The target is ferrous iron transport protein A, from the Terrabacteria group.

Target sequence: MNPKEVSVTSMRSGQSGVVTGIAGGHEVSRRLQAMGVKTGKPITKVSGMFFWGPVTVRVGHTQLSIGHGMASKIMVEVAE

Starting nanobody, numbered sequentially along its chain: QVQLQESGGGLVQPGGSLRLSCAASGFTFSKYFMYWVRQAPEKGLEWVSTIRASGNRTYYKDSVKGRFTVSRDNAKNTLYLQMNSLKPEDAAQYYCARLGYDPDDGTVHEYRGQGTQVTVSS

Predicted structure:
Amino acid sequence: MNPKEVSVTSMRSGQSGVVTGIAGGHEVSRRLQAMGVKTGKPITKVSGMFFWGPVTVRVGHTQLSIGHGMASKIMVEVAE
Amino acid sequence: QVQLQESGGGLVQPGGSLRLSCAASGFTFSKYFMYWVRQAPEKGLEWVSTIRASGNRTYYKDSVKGRFTVSRDNAKNTLYLQMNSLKPEDAAQYYCARLGYDPDDGTVHEYRGQGTQVTVSS
Repeated sequence: MNPKEVSVTSMRSGQSGVVTGIAGGHEVSRRLQAMGVKTGKPITKVSGMFFWGPVTVRVGHTQLSIGHGMASKIMVEVAE
Repeated sequence: QVQLQESGGGLVQPGGSLRLSCAASGFTFSKYFMYWVRQAPEKGLEWVSTIRASGNRTYYKDSVKGRFTVSRDNAKNTLYLQMNSLKPEDAAQYYCARLGYDPDDGTVHEYRGQGTQVTVSS
């Protein structure tokens, strides 16, 4: 099985993966990293509307609610 | 039912090494990424390392890079953590973990074993 890299916003609720990076400028990266979003951490999409609205994720042991724009910058490797 | 059982902890001097094992059962181990977390006294759970389901990619917390090596044997349903150059700050209860999702109530679960204690004495 080849792993798939997607944005958090493209994940289904309950789908898990590993953070592979942050797609965005320095300020977006700094803010997400300060909230605990780091490459290698397990991540699950807990909830979020289809293409808009806040996205709730669990990264490691922290649950975060993030605006859709920032959530779309979190890149995740999903695997079966 | 998902079962995870950690072993291999113990008492070691600074600079020493330990190899942790995690026996998995009750699920198709080879289909899941696995990770190690640890908990020291008065601290929350801390992510340590993650390994891809196939075992061909690994990730580490910055403070353990170069000292710890995570691996897996999918034929034996076993996850490993080789810990070298141990420091007092590495002392903790170590758990192997897998995520799950309960579609009935929409909650994310973390499956962990009982943990294995690593103690580093100076």

All structures and effects on binding described here are computed rather than measured.

Problem: What does F33M do in the nanobody's CDR1?

Solution: It brings a large predicted loss against the starting design, our baseline. F33 lies against target G17, V18 and P42, whereas the methionine variant cannot be placed confidently on the target. A flexible chain is probably a poor substitute for a flat ring on this strand surface.

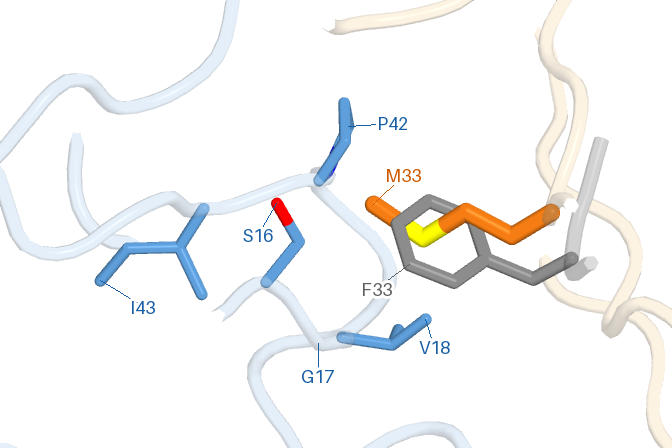
F33M near target G17, V18 and P42, with the old side chain gray, the new one orange and target residues blue. Dashes in these pictures mark polar contacts in a single prediction; some don't hold up in repeat predictions, and the text doesn't count them.

Problem: How does R52Y fare in CDR2?

Solution: The modelled interaction gets much weaker. R52 touches target P3 and forms a salt bridge with target E77, but with tyrosine no reliable complex emerges. The missing charge need not be the cause, since a bulky, rigid ring may simply fit badly here.

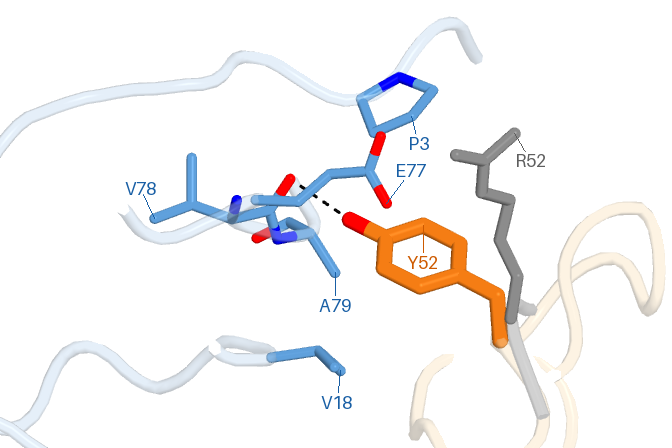
R52Y beside target P3, V18 and E77.

Problem: What follows from Y35R in CDR1?

Solution: A large predicted loss follows, so Y35 stays. Its ring rests on target P42, and the arginine variant has no dependable binding geometry. Aromatic rings pair well with proline, a fit that a charged, flexible side chain probably cannot reproduce.

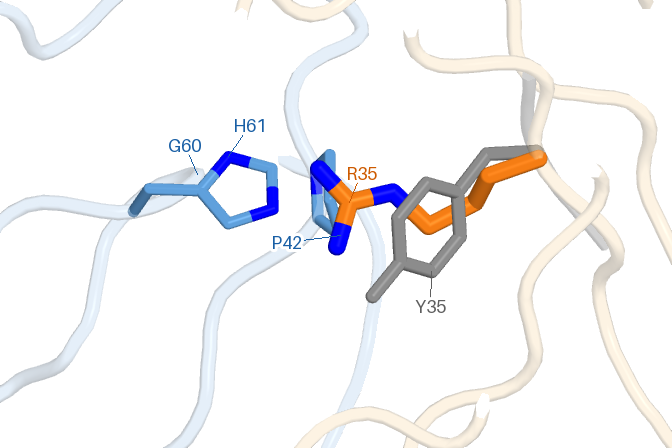
Y35R laid onto the baseline's pose, with target P42, G60 and H61.

Problem: Does V108L in CDR3 make a difference?

Solution: Yes, predicted binding falls sharply. V108 contacts target T44, while leucine leaves the nanobody's placement uncertain. Both side chains are hydrophobic, which suggests that valine's compact shape matters.

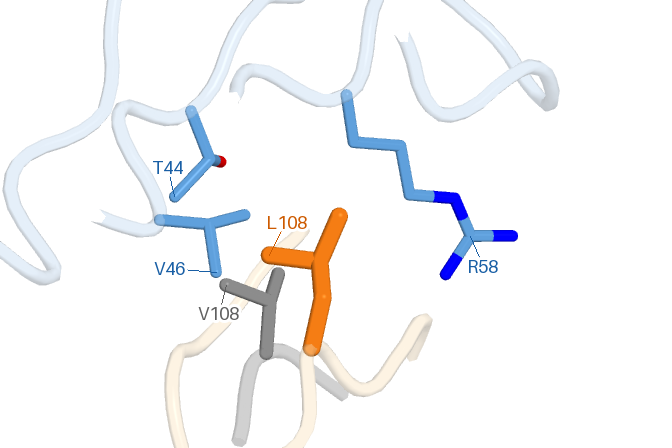
V108L with target T44, V46 and R58.

Problem: What is the effect of T50V in CDR2?

Solution: The predicted loss is large. T50 touches target V18 and hydrogen-bonds to the backbone of target G40; the variant yields no convincing complex. Valine is nearly the same size as threonine but has a methyl in place of the hydroxyl, so the hydrogen bond is probably important.

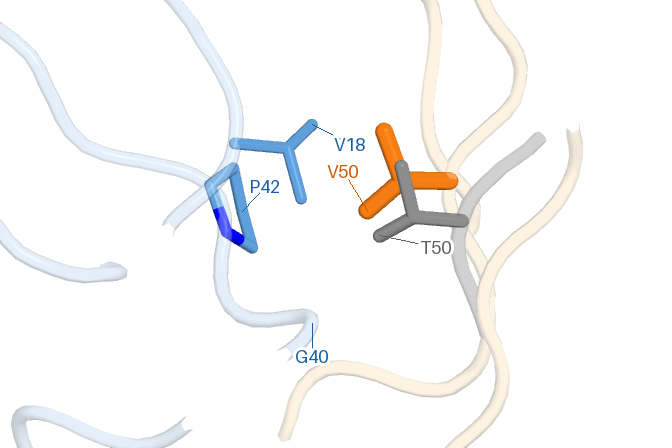
T50V near target V18, G40 and P42.

Problem: How does F33L in CDR1 compare with the baseline?

Solution: The modelled interaction gets weaker. Leucine still reaches target G17 but misses V18 and P42, and binder T50 also loses target V18. New contacts elsewhere, including a salt bridge from binder R57 to target E77, do not compensate. Together with F33M, this suggests that the patch needs phenylalanine's broad face.

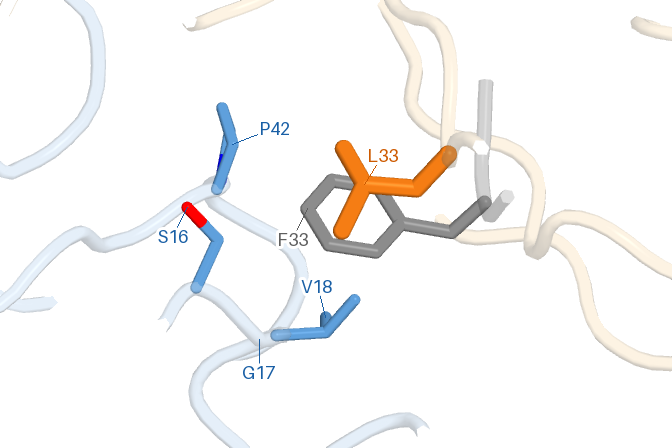
F33L beside target G17, V18 and P42.

Problem: What happens with Y59I in CDR2?

Solution: It causes a large predicted loss. Y59 spans target V18, T39 and G40, and with isoleucine the bound arrangement becomes uncertain. Hydrophobic character alone seems insufficient without the ring's reach and shape.

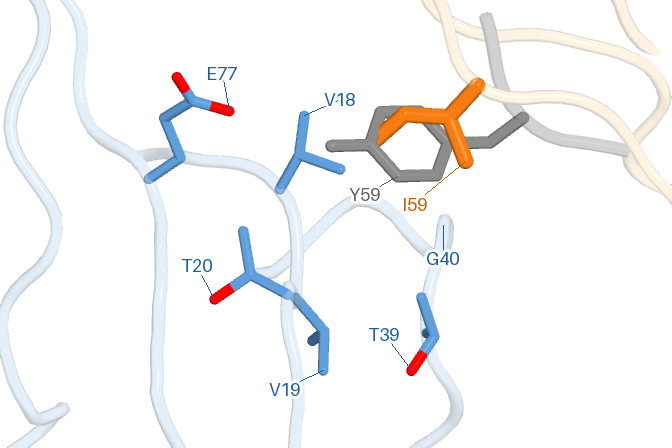
Y59I with target V18, T39 and G40.

Problem: What does R52L do in CDR2?

Solution: It gives a predicted gain and becomes the baseline. Position 52 gives up target P3 and the salt bridge to target E77, and leucine settles against target V18. Binder R57 now pairs with E77 instead. The likely benefit is a hydrophobic contact from a side chain smaller than tyrosine, with the target's charge still matched.

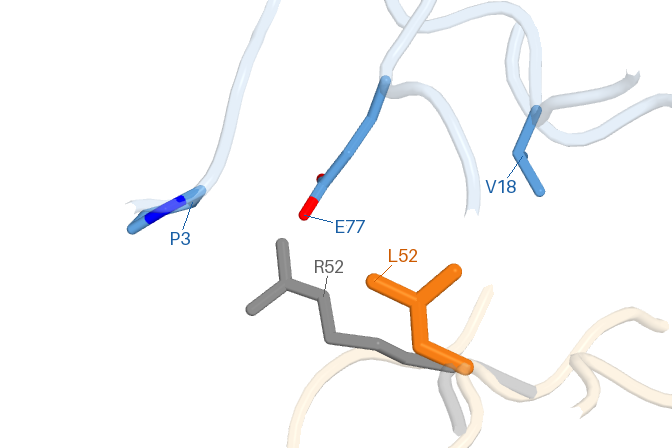
R52L near target P3, V18 and E77.

Problem: With L52 in place, how does the CDR1 mutation Y35R fare?

Solution: Again the modelled interaction gets much weaker. Replacing the ring that meets target P42 leaves no trustworthy complex, so the preference for tyrosine holds with either residue at binder position 52.

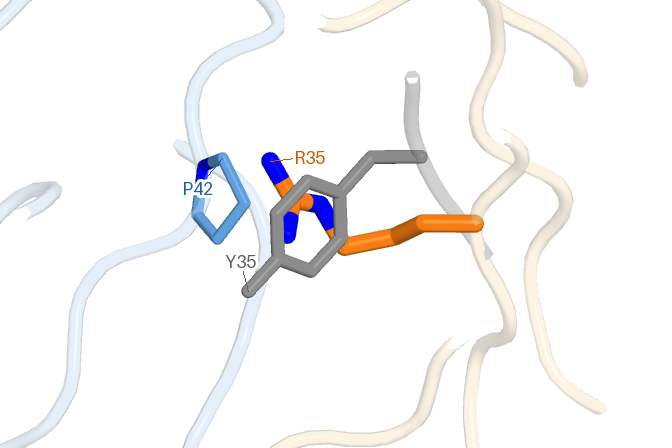
Y35R beside target P42.

Problem: What comes of P103Y in CDR3?

Solution: The modelled interaction gets stronger, and the mutation joins R52L in the baseline. P103 has no consistent contact, and tyrosine only grazes target S13 and G14. So light a touch hardly explains the gain; removing proline's backbone constraint may help the loop settle.

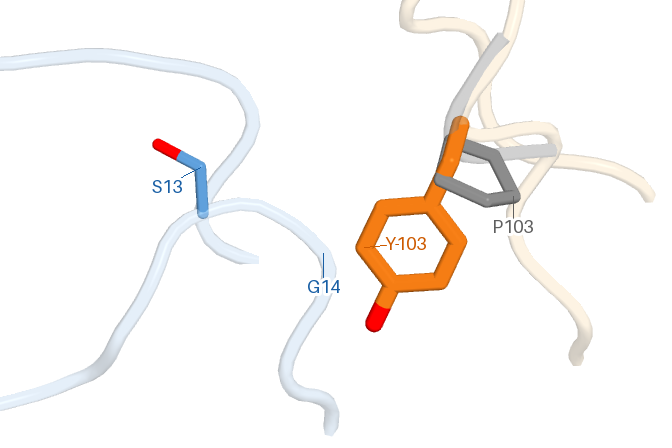
P103Y with target S13 and G14.

Problem: How does the CDR3 charge reversal D105K turn out?

Solution: It brings a predicted gain and is carried forward. Neither aspartate nor lysine makes a lasting target contact. Nearby, binder Y101 trades target S13 for T44, and binder V108 loses a backbone hydrogen bond to target R58. A loop adjustment or longer-range electrostatics could be responsible, but the contacts leave the cause open.

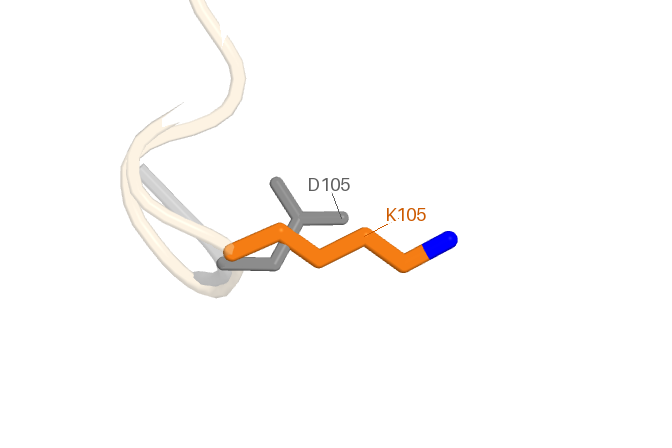
D105K, with no target residue close enough to draw.

Problem: What is the effect of Y59D in CDR2?

Solution: The result is a predicted loss. Aspartate keeps target G40 but loses V18 and T39, and a new contact between binder R57 and target T20 does not make up for it. A short, charged side chain seems ill suited to covering the target's valine.

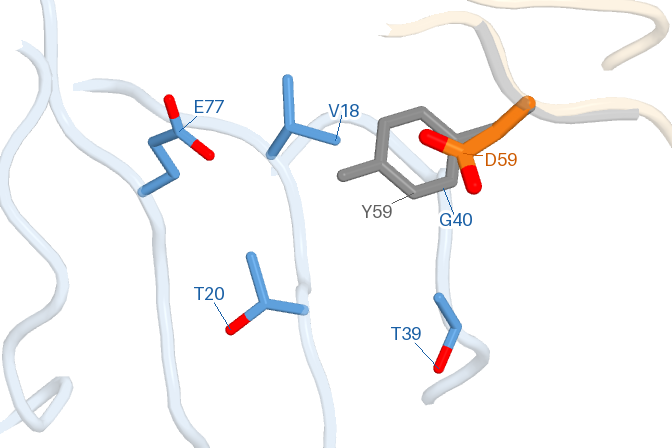
Y59D near target V18, T20, T39 and G40.

Problem: What happens with E110Y in CDR3?

Solution: Predicted binding drops steeply. Tyrosine still touches target H61 but lacks glutamate's hydrogen bond to it. Binder F33 also loses target S16 and P42, and binder L99 loses S16, although other contacts appear. Both the missing bond and this wider disturbance may contribute.

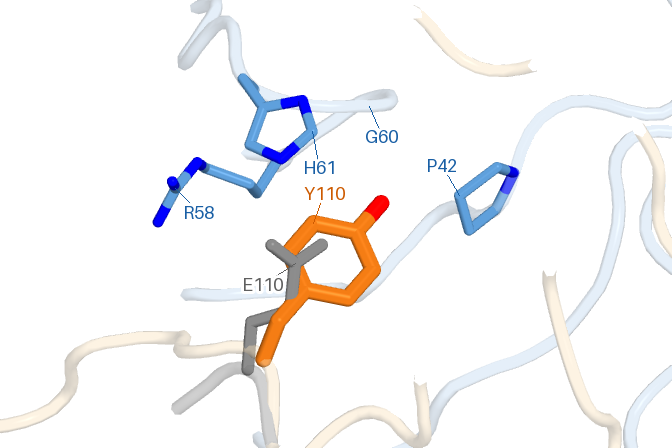
E110Y beside target P42, R58 and H61.

Problem: How does Y59S in CDR2 compare with the baseline?

Solution: The modelled interaction gets weaker. Like aspartate, serine holds on to target G40 while losing V18 and T39. Because serine is neutral, lost coverage is a likelier shared explanation than charge.

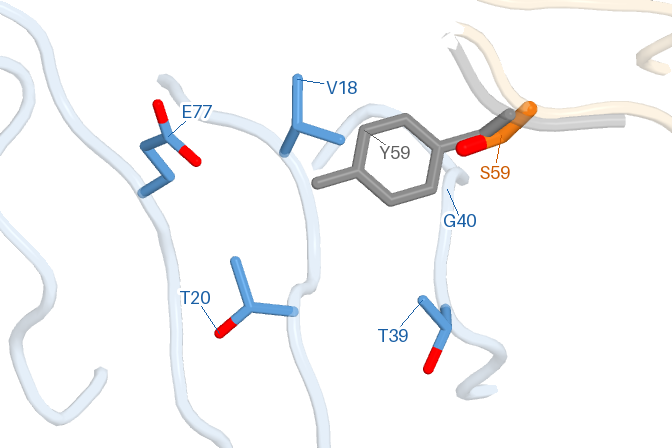
Y59S with target V18, T39 and G40.

Problem: Does Y103H in CDR3 make a difference?

Solution: Predicted binding is essentially unchanged, and the baseline keeps Y103. Histidine brushes target S13, where tyrosine brushes both S13 and G14, and binder L99 loses target S16. This tolerance fits the idea that replacing proline matters more than these light contacts.

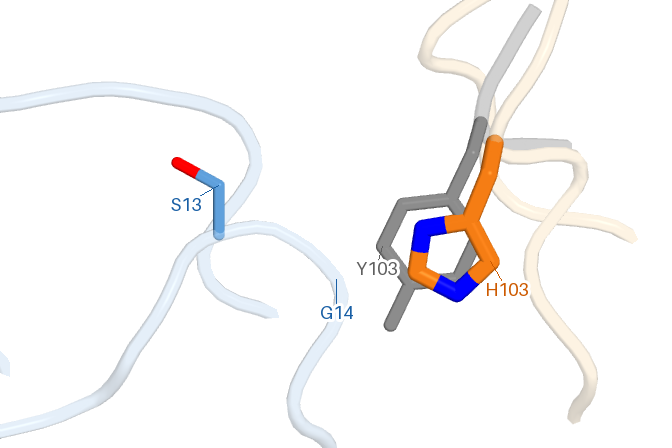
Y103H near target S13 and G14.

Problem: What does T50F do in CDR2?

Solution: It produces a large predicted loss, with no reliable placement on the target. Phenylalanine cannot supply threonine's hydrogen bond to the backbone of target G40, and its ring may also crowd the space beside target V18.

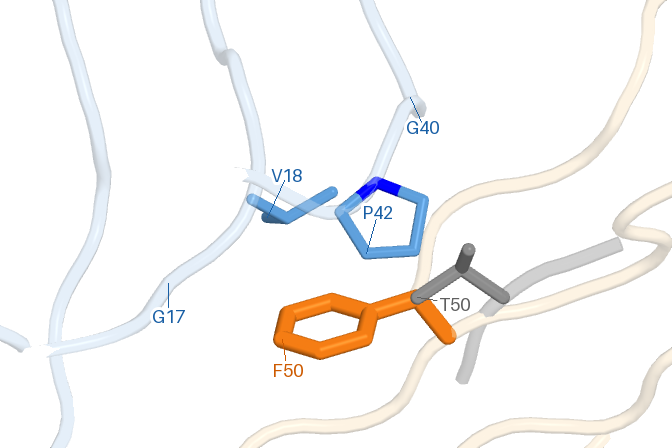
T50F beside target V18, G40 and P42.

Problem: And what of T50N at the same position?

Solution: The modelled interaction again gets much weaker, and no credible complex forms. Asparagine can make hydrogen bonds, so polarity alone appears insufficient. Threonine probably has the particular geometry needed to reach target G40 while resting on V18.

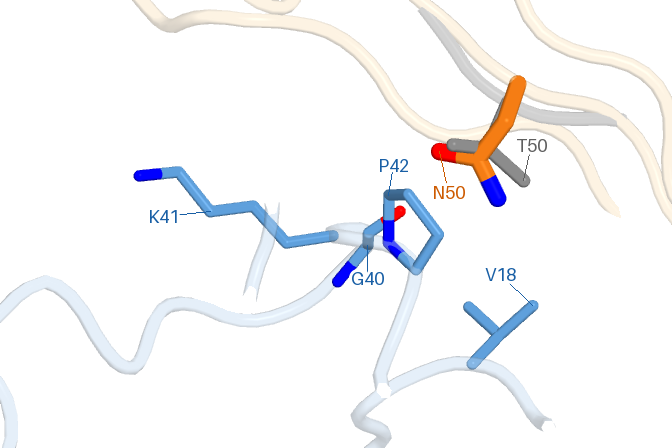
T50N laid onto the baseline's pose, with target V18, G40 and P42.

Problem: How does Y59P fare in CDR2?

Solution: It gives a predicted loss. Proline retains only target G40, and binder Y101 loses target T44. Lost coverage of target V18 and T39 is again a plausible cause, though the contacts do not explain why isoleucine is more disruptive than proline, serine or aspartate.

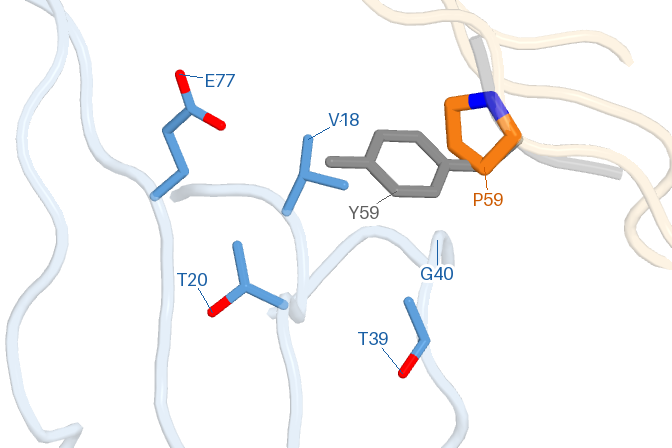
Y59P with target V18, T39 and G40.

The best design overall is R52L+P103Y+D105K, with a confidently modelled interface and a large predicted gain over the start.

Its sequence: QVQLQESGGGLVQPGGSLRLSCAASGFTFSKYFMYWVRQAPEKGLEWVSTILASGNRTYYKDSVKGRFTVSRDNAKNTLYLQMNSLKPEDAAQYYCARLGYDYDKGTVHEYRGQGTQVTVSS

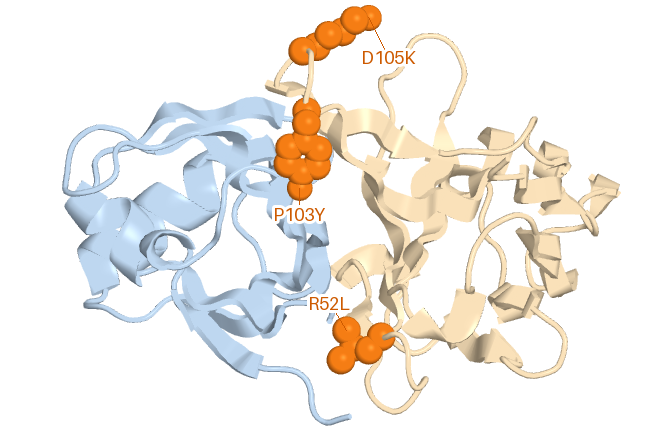
The whole final complex, with the target pale blue, the binder pale orange and the side chains of R52L+P103Y+D105K as orange spheres.

Against this target, the predictions favor aromatic cover over the strand surface around V18, G40 and P42, supplied by binder F33, Y35 and Y59 alongside the untested framework residue W47. They also favor threonine at binder position 50 for its hydrogen bond to target G40, and leucine at 52 against target V18, with binder R57 pairing with target E77.

In CDR3, the preferences are a compact valine at 108 against target T44 and a glutamate at 110 to hydrogen-bond with target H61. With little or no direct contact, tyrosine or histidine is favored at binder position 103, and lysine at 105. The predictions argue against removing the binder's rings at 33, 35 or 59, placing tyrosine at 52, enlarging 108, or giving up the hydrogen bonds made by T50 and E110.